The target is DNA-directed RNA polymerases I, II, and III subunit RPABC1: MDDEEETYRLWKIRKTIMQLCHDRGYLVTQDELDQTLEEFKAQFGDKPSEGRPRRTDLTVLVAHNDDPTDQMFVFFPGGCPAGA

The starting antibody Fv, numbered sequentially along each chain (H: heavy, L: light; target residues carry no prefix): VH: EVQLQQSGPELVQPGASVKISCKTSGYTFTRSIMHWVKQSHGKSLEWIGGIDPGNGVTSYKQSFKDKATLTVDKSSSTAYMELNSLTSEDSAVYYCATSSLRYWGQGTLVTVSA VL: DILLTQSPAILSVSPGERVSFSCRASQSVSVFLHWFQQRINGSPRLLIEYTSDSLSGIPSRFSGSGSGTDFTLTINSVESEDIADYYCQQTSGSSYTFGSGTKLEIK

In silico complex, binder last:
């Protein structure tokens, strides 16, 4: 999968997870929900083969709307950590 | 509500320059690439280029590199396109569009009279 | 530049009919193919992005399919307000291109 397709996949996955968090009552900004692929590339990069985005840069902390102490980190781990 | 309001129609002589404005509201101006598109009468759409309003970096279709100059004014949330050395081939409607072409201006008619 | 060929140039159908628009790319554009509607005197309106992704505010009768080099926009049941020109557009690579367009006429 080339960098362009992998960047598209990462964006779609993150966007889907943000929508799921929002649907379950977590606070997700409208900007996160409406982020376009061009905006994703500008913020995080478009060269996964070169480690851009760094997966830790995609991490987001969300808090539940009804209970602000109910928080969740959303991580986007890369592939296999060894010899991939 | 996202809005892109373009400057009004231009009637210009060959050899002149024109600067089209695209004033934006309803979204964060520096977040999204501003694209510019040409449509000659009765013809398809042609991408001219785009500008990242956050850092001013531009990308142009090769055929427009010597024709068009894209700039932004962050303080007024306004994008600009300047067309130089106008000929009759430049007569067209010009659009600004942003957020991966989800939002479009109303178009600016440029007429180059011979 | 990647050439996008749309066929036919004109489609003429009756209200309620199903219609399909064809777009063929000169090389693979992966999923990076999008569809626009342009009504007379109007600005282009994005209908479908990334081959088949629907957009808020676009009627569900519009759908997209395809991959690589061959793409289709479908209107399941044409309405009179669908009279417009339809363009495909690709965003693969460094330069974007639009197809030549297909005009939809309603009998």
């Amino acid at each position: 999968m080339d960098d362009e397709e992998e960047t598209y996949r990462l964006w779609k996955i993150r966007k889907t997870i943000m929508q799921l968090c929002h649907d379950r009552g977590y606070l997700v900004t409208q900007d996160e929900l409406d982020q376009t692929l061009e905006e994703f590339k500008a913020q995080f990069g478009d060269k996964p083969s070169e480690g851009r985005p760094r997966r830790t840069d995609l991490t987001v902390l969300v808090a539940h709307n009804d209970d602000p102490t109910d928080q969740m980190f959303v991580f986007f781990p890369g592939g296999c950590p060894a010899g991939a | 509500e996202v809005q892109l309001q373009q400057s009004g129609p231009e009637l210009v002589q060959p050899g002149a320059s024109v600067k089209i404005s695209c004033k934006t509201s309803g979204y964060t101006f520096t977040r999204s690439i501003m694209h510019w598109v040409k449509q000659s009468h009765g013809k398809s759409l042609e991408w001219i280029g785009g500008i990242d309003p956050g850092n001013g970096v531009t990308s142009y279709k090769q055929s427009f590199k010597d024709k068009a100059t894209l700039t932004v004014d962050k303080s007024s949330s306004t994008a600009y396109m300047e067309l130089n050395s106008l000929t009759s081939e430049d007569s067209a409607v010009y659009y600004c569009a942003t957020s991966s072409l989800r939002y479009w201006g109303q178009g600016t008619l440029v007429t180059v009279s011979a | 530049d990647i050439l996008l060929t749309q066929s036919p140039a004109i489609l003429s159908v009756s209200p309620g009919e199903r219609v399909s628009f064809s777009c063929r790319a000169s090389q693979s554009v992966s999923v990076f193919l999008h569809w626009f509607q342009q009504r007379i005197n109007g600005s282009p309106r994005l209908l479908i992005e990334y081959t088949s992704d629907s957009l808020s505010g676009i009627p569900s009768r519009f759908s997209g399919s395809g991959s690589g080099t061959d793409f289709t926009l479908t209107i399941n049941s044409v309405e009179s307000e669908d009279i417009a020109d339809y363009y495909c557009q690709q965003t693969s690579g460094s330069s974007y291109t639009f197809g030549s367009g297909t005009k939809l006429e309603i009998k």

All structures and outcomes here are computed predictions, and none has been checked by experiment.

## Mutant 1

H:S100K + L:D53W changes a CDR-H3 serine that rests on T36 and a CDR-L2 aspartate that forms a salt bridge with K12. The predicted effect on affinity is strongly detrimental, and the starting design remains the template.

No reliable pose emerges. Tryptophan cannot pair with the charge of K12, and lysine may be too long for the space beside T36, so either swap could be responsible.

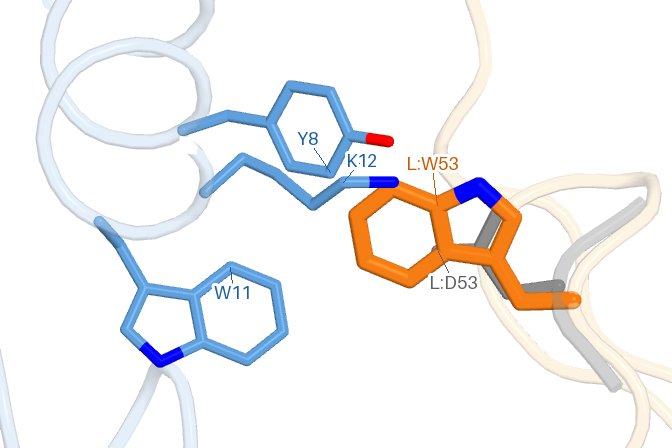
L:D53W overlaid on the earlier pose near Y8, W11 and K12, with the old side chain gray, the new one orange and target residues blue. The close-ups each come from a single predicted structure, whose polar contacts are dashed; only those that persist from model to model count as bonds in the text.

## Mutant 2

In H:R31I + H:V57K + L:Y96K, the CDR-H1 arginine being replaced forms salt bridges with D31 and E39 and hydrogen-bonds to the D31 backbone. H:V57 has no stable contact, and L:Y96 hydrogen-bonds to E38. As a result of these swaps, predicted affinity is gained, and this mutant becomes the template.

H:I31 still lies against D31 and E39, while neither lysine engages the target consistently. The contacts do not explain the gain, since polar bonds are lost, although the added net positive charge may suit this acidic surface.

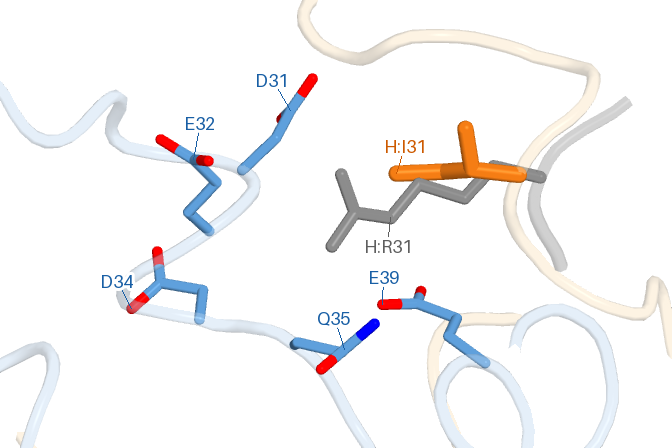
H:R31I with D31, E39 and neighboring target residues.

## Mutant 3

H:S100K + L:S30R lengthens the serine on T36 and a CDR-L1 serine that hydrogen-bonds to E5. As long as this pair is included, the binder is expected to underperform the template badly, so it is set aside.

The complex cannot be modelled with confidence. Both new charges look complementary to the nearby glutamates, but long side chains may not fit where serines sit close to the target.

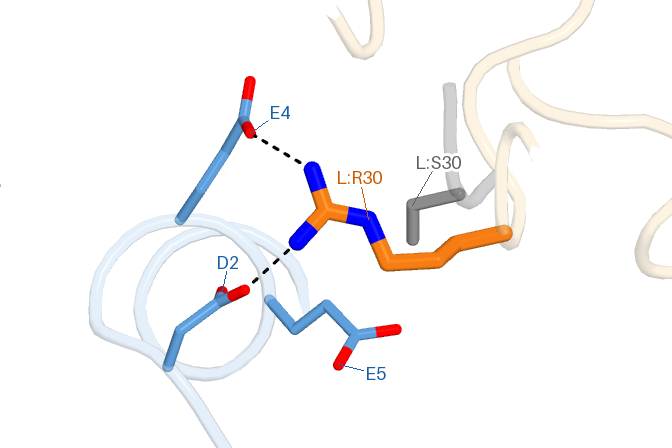
L:S30R beside D2, E4 and E5.

## Mutant 4

H:T28N + H:I31N + H:R102M replaces a threonine hydrogen-bonded to D31, the isoleucine against D31 and E39, and a CDR-H3 arginine with no regular partner. Under these swaps, predicted affinity moves sharply downward, and the template stands.

The binder's placement becomes uncertain. The asparagines may disturb the fit of CDR-H1 around D31, and losing the arginine could weaken attraction to an acidic target.

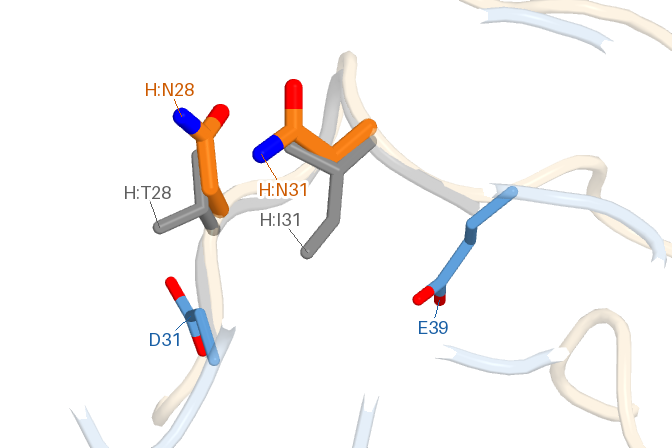
H:T28N and H:I31N superimposed on the earlier pose, with D31 and E39.

## Mutant 5

L:F32Y + L:Y50N alters an aromatic pair: L:F32 lies against E4 and Y8, and L:Y50 against Y8, W11 and L37. Looking at these swaps, the predicted binding verdict is very unfavorable, and neither is kept.

No dependable pose is found. Asparagine probably cannot cover the hydrophobic patch as tyrosine does, though the added hydroxyl at L:32 may also contribute.

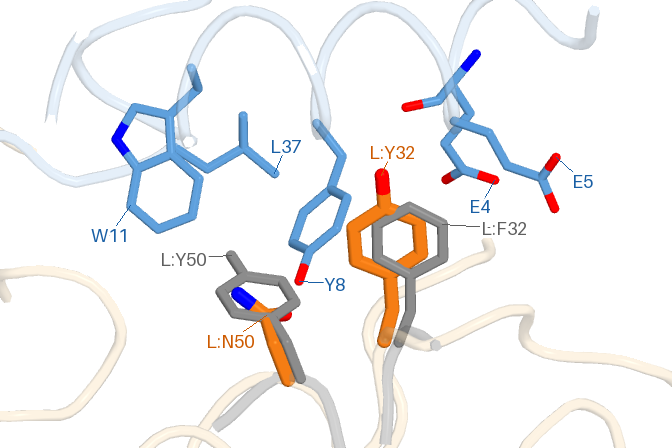
L:F32Y and L:Y50N laid over the earlier pose, with E4, Y8, W11 and L37.

## Mutant 6

H:I31S + H:R102N + L:S30H changes the isoleucine against D31 and E39, the unpartnered arginine, and the serine bonded to E5. The computed effect on affinity is severely detrimental, leaving the template unchanged.

The model gives no trustworthy arrangement. Reduced packing at H:31, lost positive charge and a bulky ring beside E5 are all plausible causes.

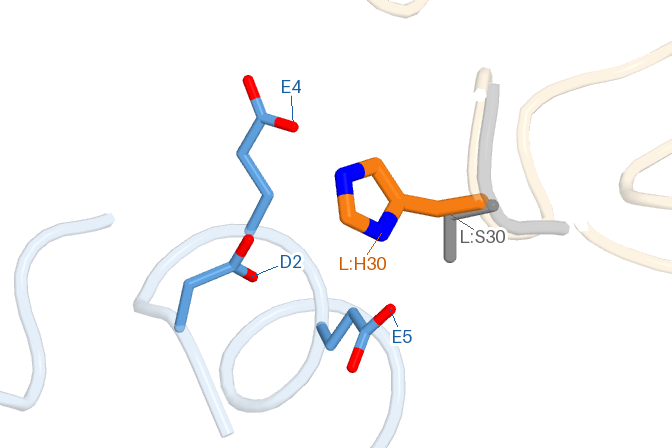
L:S30H near D2, E4 and E5.

## Mutant 7

H:H35K + H:S99Q + H:R102Q replaces a CDR-H1 histidine hydrogen-bonded to E38, a CDR-H3 serine that grazes T36 and E39, and the same arginine. As a result, much predicted affinity is lost, and the swaps are discarded.

The binding geometry is unresolved. Lysine could pair with E38 in principle, but it may not reproduce the placement of histidine's rigid ring, and glutamine may crowd the T36 loop.

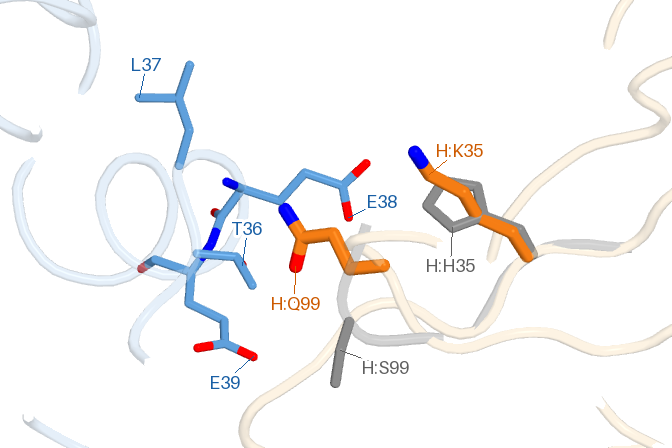
H:H35K and H:S99Q placed on the earlier pose, with T36, L37, E38 and E39.

## Mutant 8

H:S100D + L:S92H changes the serine resting on T36 and a CDR-L3 serine now only brushing E4. As long as both swaps are included, the binder is predicted to outbind the template, and they are carried forward.

H:D100 lies against T36 and E38 and hydrogen-bonds to the L37 backbone, while its own backbone bonds to E38. L:H92 hydrogen-bonds to E4, and L:S30 loses its packing on E5. Aspartate is well suited to accepting bonds from backbone amides exposed where a helix begins, as it appears to here after T36. That may outweigh repulsion from E38, although the histidine could equally account for the gain.

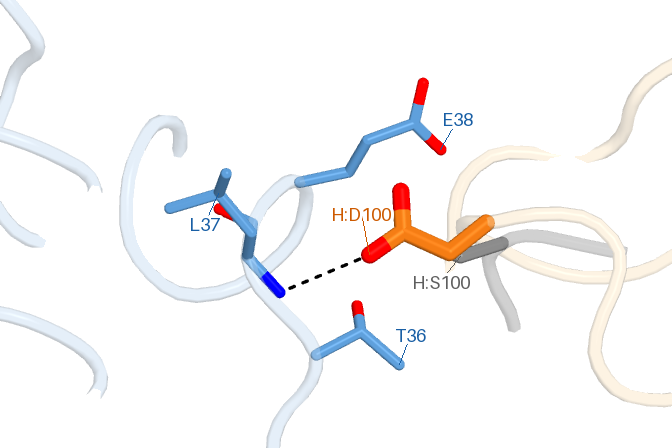
H:S100D with T36, L37 and E38.

## Mutant 9

H:I33P + L:T91D replaces a CDR-H1 isoleucine and a CDR-L3 threonine in marginal contact with E38 and E4, respectively. Under this pair, modelled affinity moves upward, making this mutant the template.

H:P33 packs against E38, and H:S99 gains a hydrogen bond to T36, while L:D91 still only skims E4. The compact proline ring may let the heavy chain settle closer, but its effect is not separated from the aspartate's.

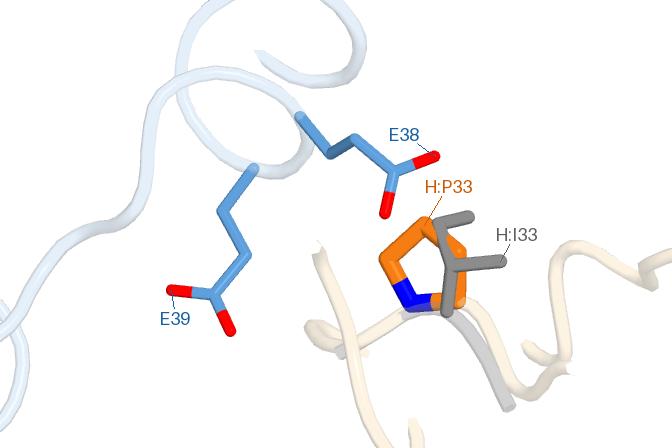
H:I33P beside E38 and E39.

## Mutant 10

H:I31T + L:F32Y adds hydroxyls in place of the isoleucine against D31 and to the phenylalanine against E4 and Y8. Looking at this pair, the predicted verdict on binding is unfavorable, and the template is retained.

L:Y32 keeps the ring's packing and adds a hydrogen bond to the E4 backbone. H:T31 leaves D31 and scarcely reaches E39. The lost packing may cost more than the new bond returns, or the tyrosine hydroxyl may be costly to strip of water.

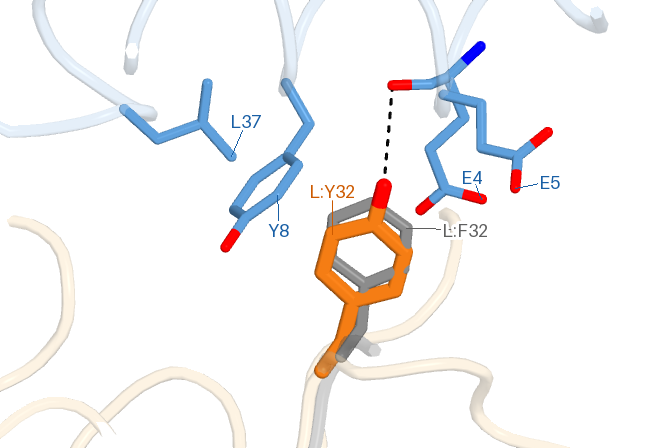
L:F32Y among E4, E5, Y8 and L37.

## Mutant 11

H:S32D + H:D52T changes a CDR-H1 serine hydrogen-bonded to E39 and a CDR-H2 aspartate that lightly touches A42. The expected effect on affinity is heavily detrimental, so both are dropped.

H:D32 presses its negative charge against E39 without the hydrogen bond, and H:T52 has no lasting contact. H:I31 shifts from D31 to E39, H:T28 loses its bond to D31, and H:H35 no longer packs against E38. Repulsion probably displaces CDR-H1. Unlike H:D100, this aspartate finds no backbone bond to compensate.

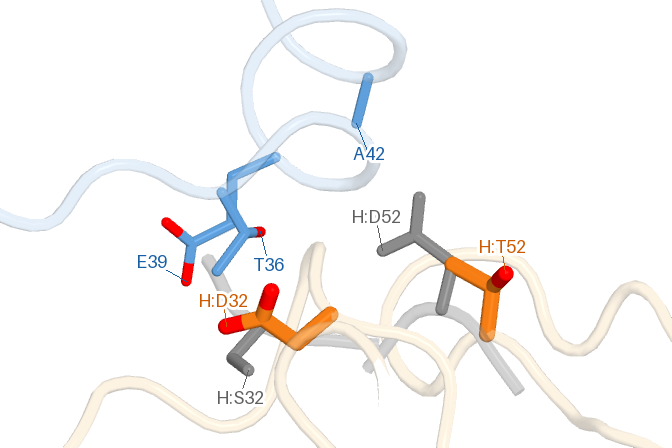
H:S32D and H:D52T with T36, E39 and A42.

## Mutant 12

H:I31L + H:H35F + L:H92F replaces the isoleucine against D31 and the histidines hydrogen-bonded to E38 and E4. As a result of these swaps, predicted affinity falls steeply, and the template stays.

No credible pose is obtained. Phenylalanine offers a ring but no hydrogen-bond donor, which likely leaves these glutamates poorly satisfied. The leucine cannot be judged separately.

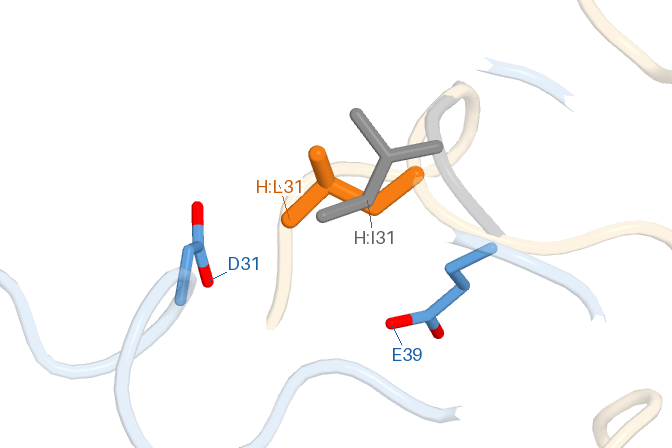
H:I31L overlaid on the earlier pose beside D31 and E39.

## Mutant 13

H:S99R + L:S30G + L:Y50A removes the serine now bonded to T36 and E39, the serine bonded to E5, and the tyrosine spanning Y8, W11 and L37. As long as these swaps are included, the binder is predicted to fall far short of the template, and they go no further.

H:R99 forms a salt bridge with E39 and bonds to the D34 backbone, H:R102 meets T36, and L:D53 bonds to Y8. However, H:D100 loses backbone-mediated bonds to L37 and E38, L:G30 hardly touches E5, and L:A50 reaches only Y8. The new contacts apparently cannot repay a loosened CDR-H3 and an uncovered hydrophobic patch.

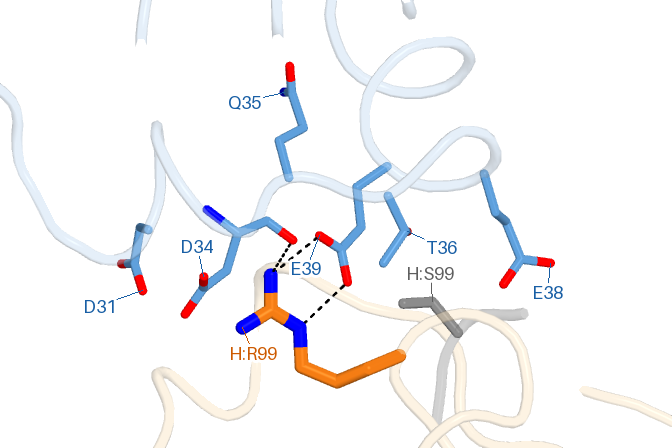
H:S99R with D34, T36, E38 and E39.

## Mutant 14

L:F32D + L:Y50K + L:H92L replaces both aromatics around Y8 and the histidine bonded to E4. Under these swaps, computed affinity moves far downward, and the template is unchanged.

The pose is too uncertain to interpret. Charged groups are probably poor partners for Y8, W11 and L37, while E4 would face an aspartate and lose a donor.

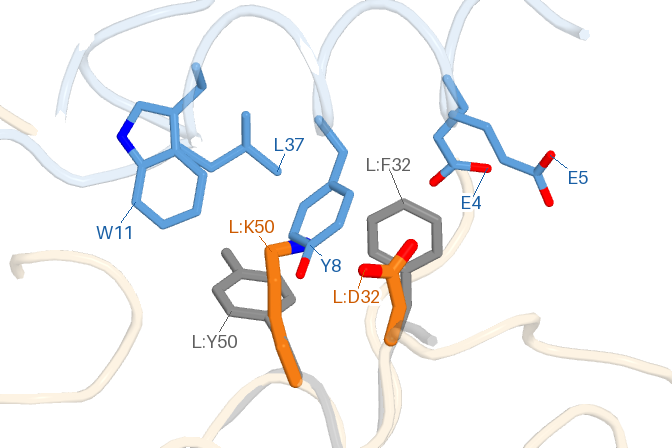
L:F32D and L:Y50K superimposed on the earlier pose, with E4, Y8, W11 and L37.

## Mutant 15

H:P33A + L:S30G trims the proline against E38 and the serine bonded to E5. Looking at this pair, the predicted binding verdict is strongly unfavorable, and neither is adopted.

H:A33 has no persistent contact, L:G30 only grazes E5, and H:S99 stops packing against T36. Both positions seem to need some side-chain reach, and the swaps may also make their loops more flexible.

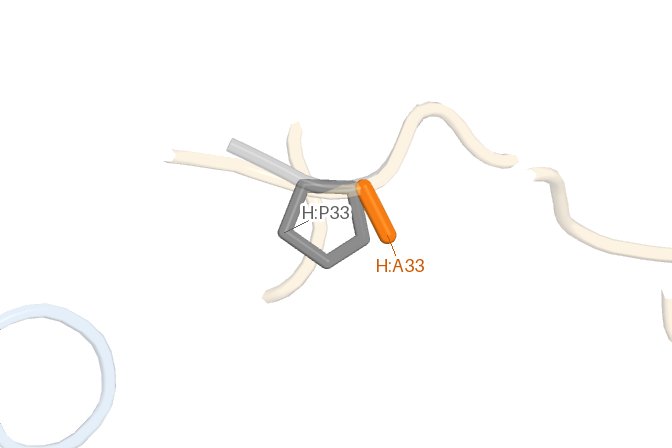
H:P33A with the old binder laid onto the new pose, and no target residue near enough to draw.

## Mutant 16

H:H35K + H:S99I + L:S30R changes the histidine bonded to E38, the serine bonded to T36 and E39, and the serine bonded to E5. The predicted effect on affinity is highly detrimental, and the template holds.

No convincing complex forms in the model. Isoleucine cannot replace serine's hydrogen bonds, and the long cations may fit poorly despite facing glutamates.

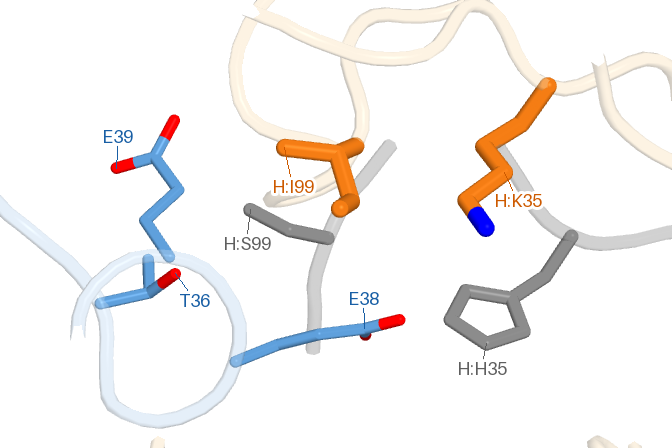
H:H35K and H:S99I near T36, E38 and E39.

## Mutant 17

H:I31S + H:D100S replaces the isoleucine against D31 and the aspartate bonded to the backbone of L37 and E38. As a result, a large share of predicted affinity is lost, and the template is kept.

H:S100 bonds to T36 and retains its own backbone bond to E38, but no longer binds the target's backbone. H:S31 just brushes E39, and H:T28 loses its bond to D31. Weakening at either site could explain the drop.

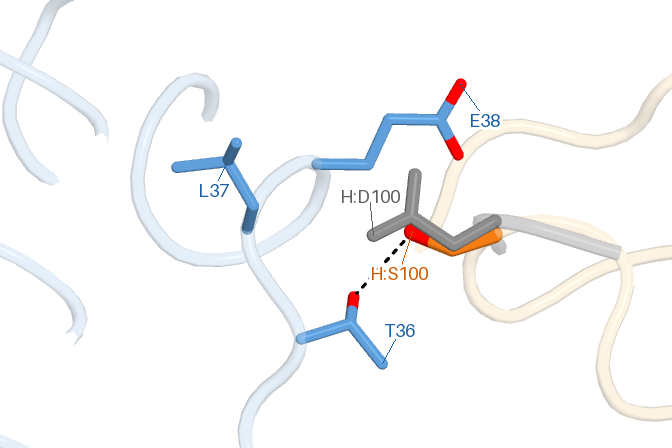
H:D100S with T36, L37 and E38.

## What the target asks of a binder

The best design is mutant 9, carrying H:R31I + H:I33P + H:V57K + H:S100D + L:T91D + L:S92H + L:Y96K. It is predicted to bind far better than the start, with moderate confidence in its interface.

Its sequence is: VH: EVQLQQSGPELVQPGASVKISCKTSGYTFTISPMHWVKQSHGKSLEWIGGIDPGNGKTSYKQSFKDKATLTVDKSSSTAYMELNSLTSEDSAVYYCATSDLRYWGQGTLVTVSA VL: DILLTQSPAILSVSPGERVSFSCRASQSVSVFLHWFQQRINGSPRLLIEYTSDSLSGIPSRFSGSGSGTDFTLTINSVESEDIADYYCQQDHGSSKTFGSGTKLEIK

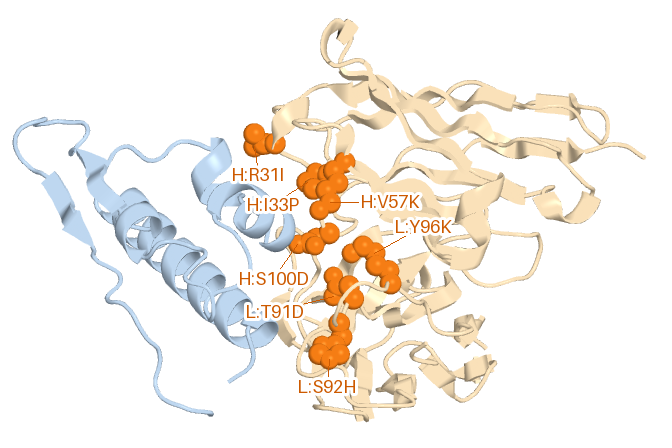
The final complex, with the target pale blue, the binder pale orange and side chains that differ from the start as orange spheres.

Every mutant combines swaps, so preferences at single positions remain inferences. On the heavy chain, the predictions favor a close fit around T36 to E39: aspartate at H:100 for the target backbone, small hydroxyls at H:32 and H:99 for E39 and T36, and histidine at H:35 with proline at H:33 for E38. Beside D31, they favor threonine at H:28 and isoleucine at H:31.

On the light chain, they favor the aromatics L:F32 and L:Y50, assisted by L:V31, over the patch formed by Y8, W11 and L37. Polar partners surround it: L:S30 for E5, L:H92 and the L:G93 backbone for E4, and L:D53 for K12.

The predictions argue against shrinking or charging the aromatics, stripping hydrogen-bond donors from the glutamates, and placing an acid at H:32. They also discourage long cations at H:35, H:99, H:100 and L:30. Although this surface is acidic, those positions appear to need compact, well-placed polar groups more than an opposite charge.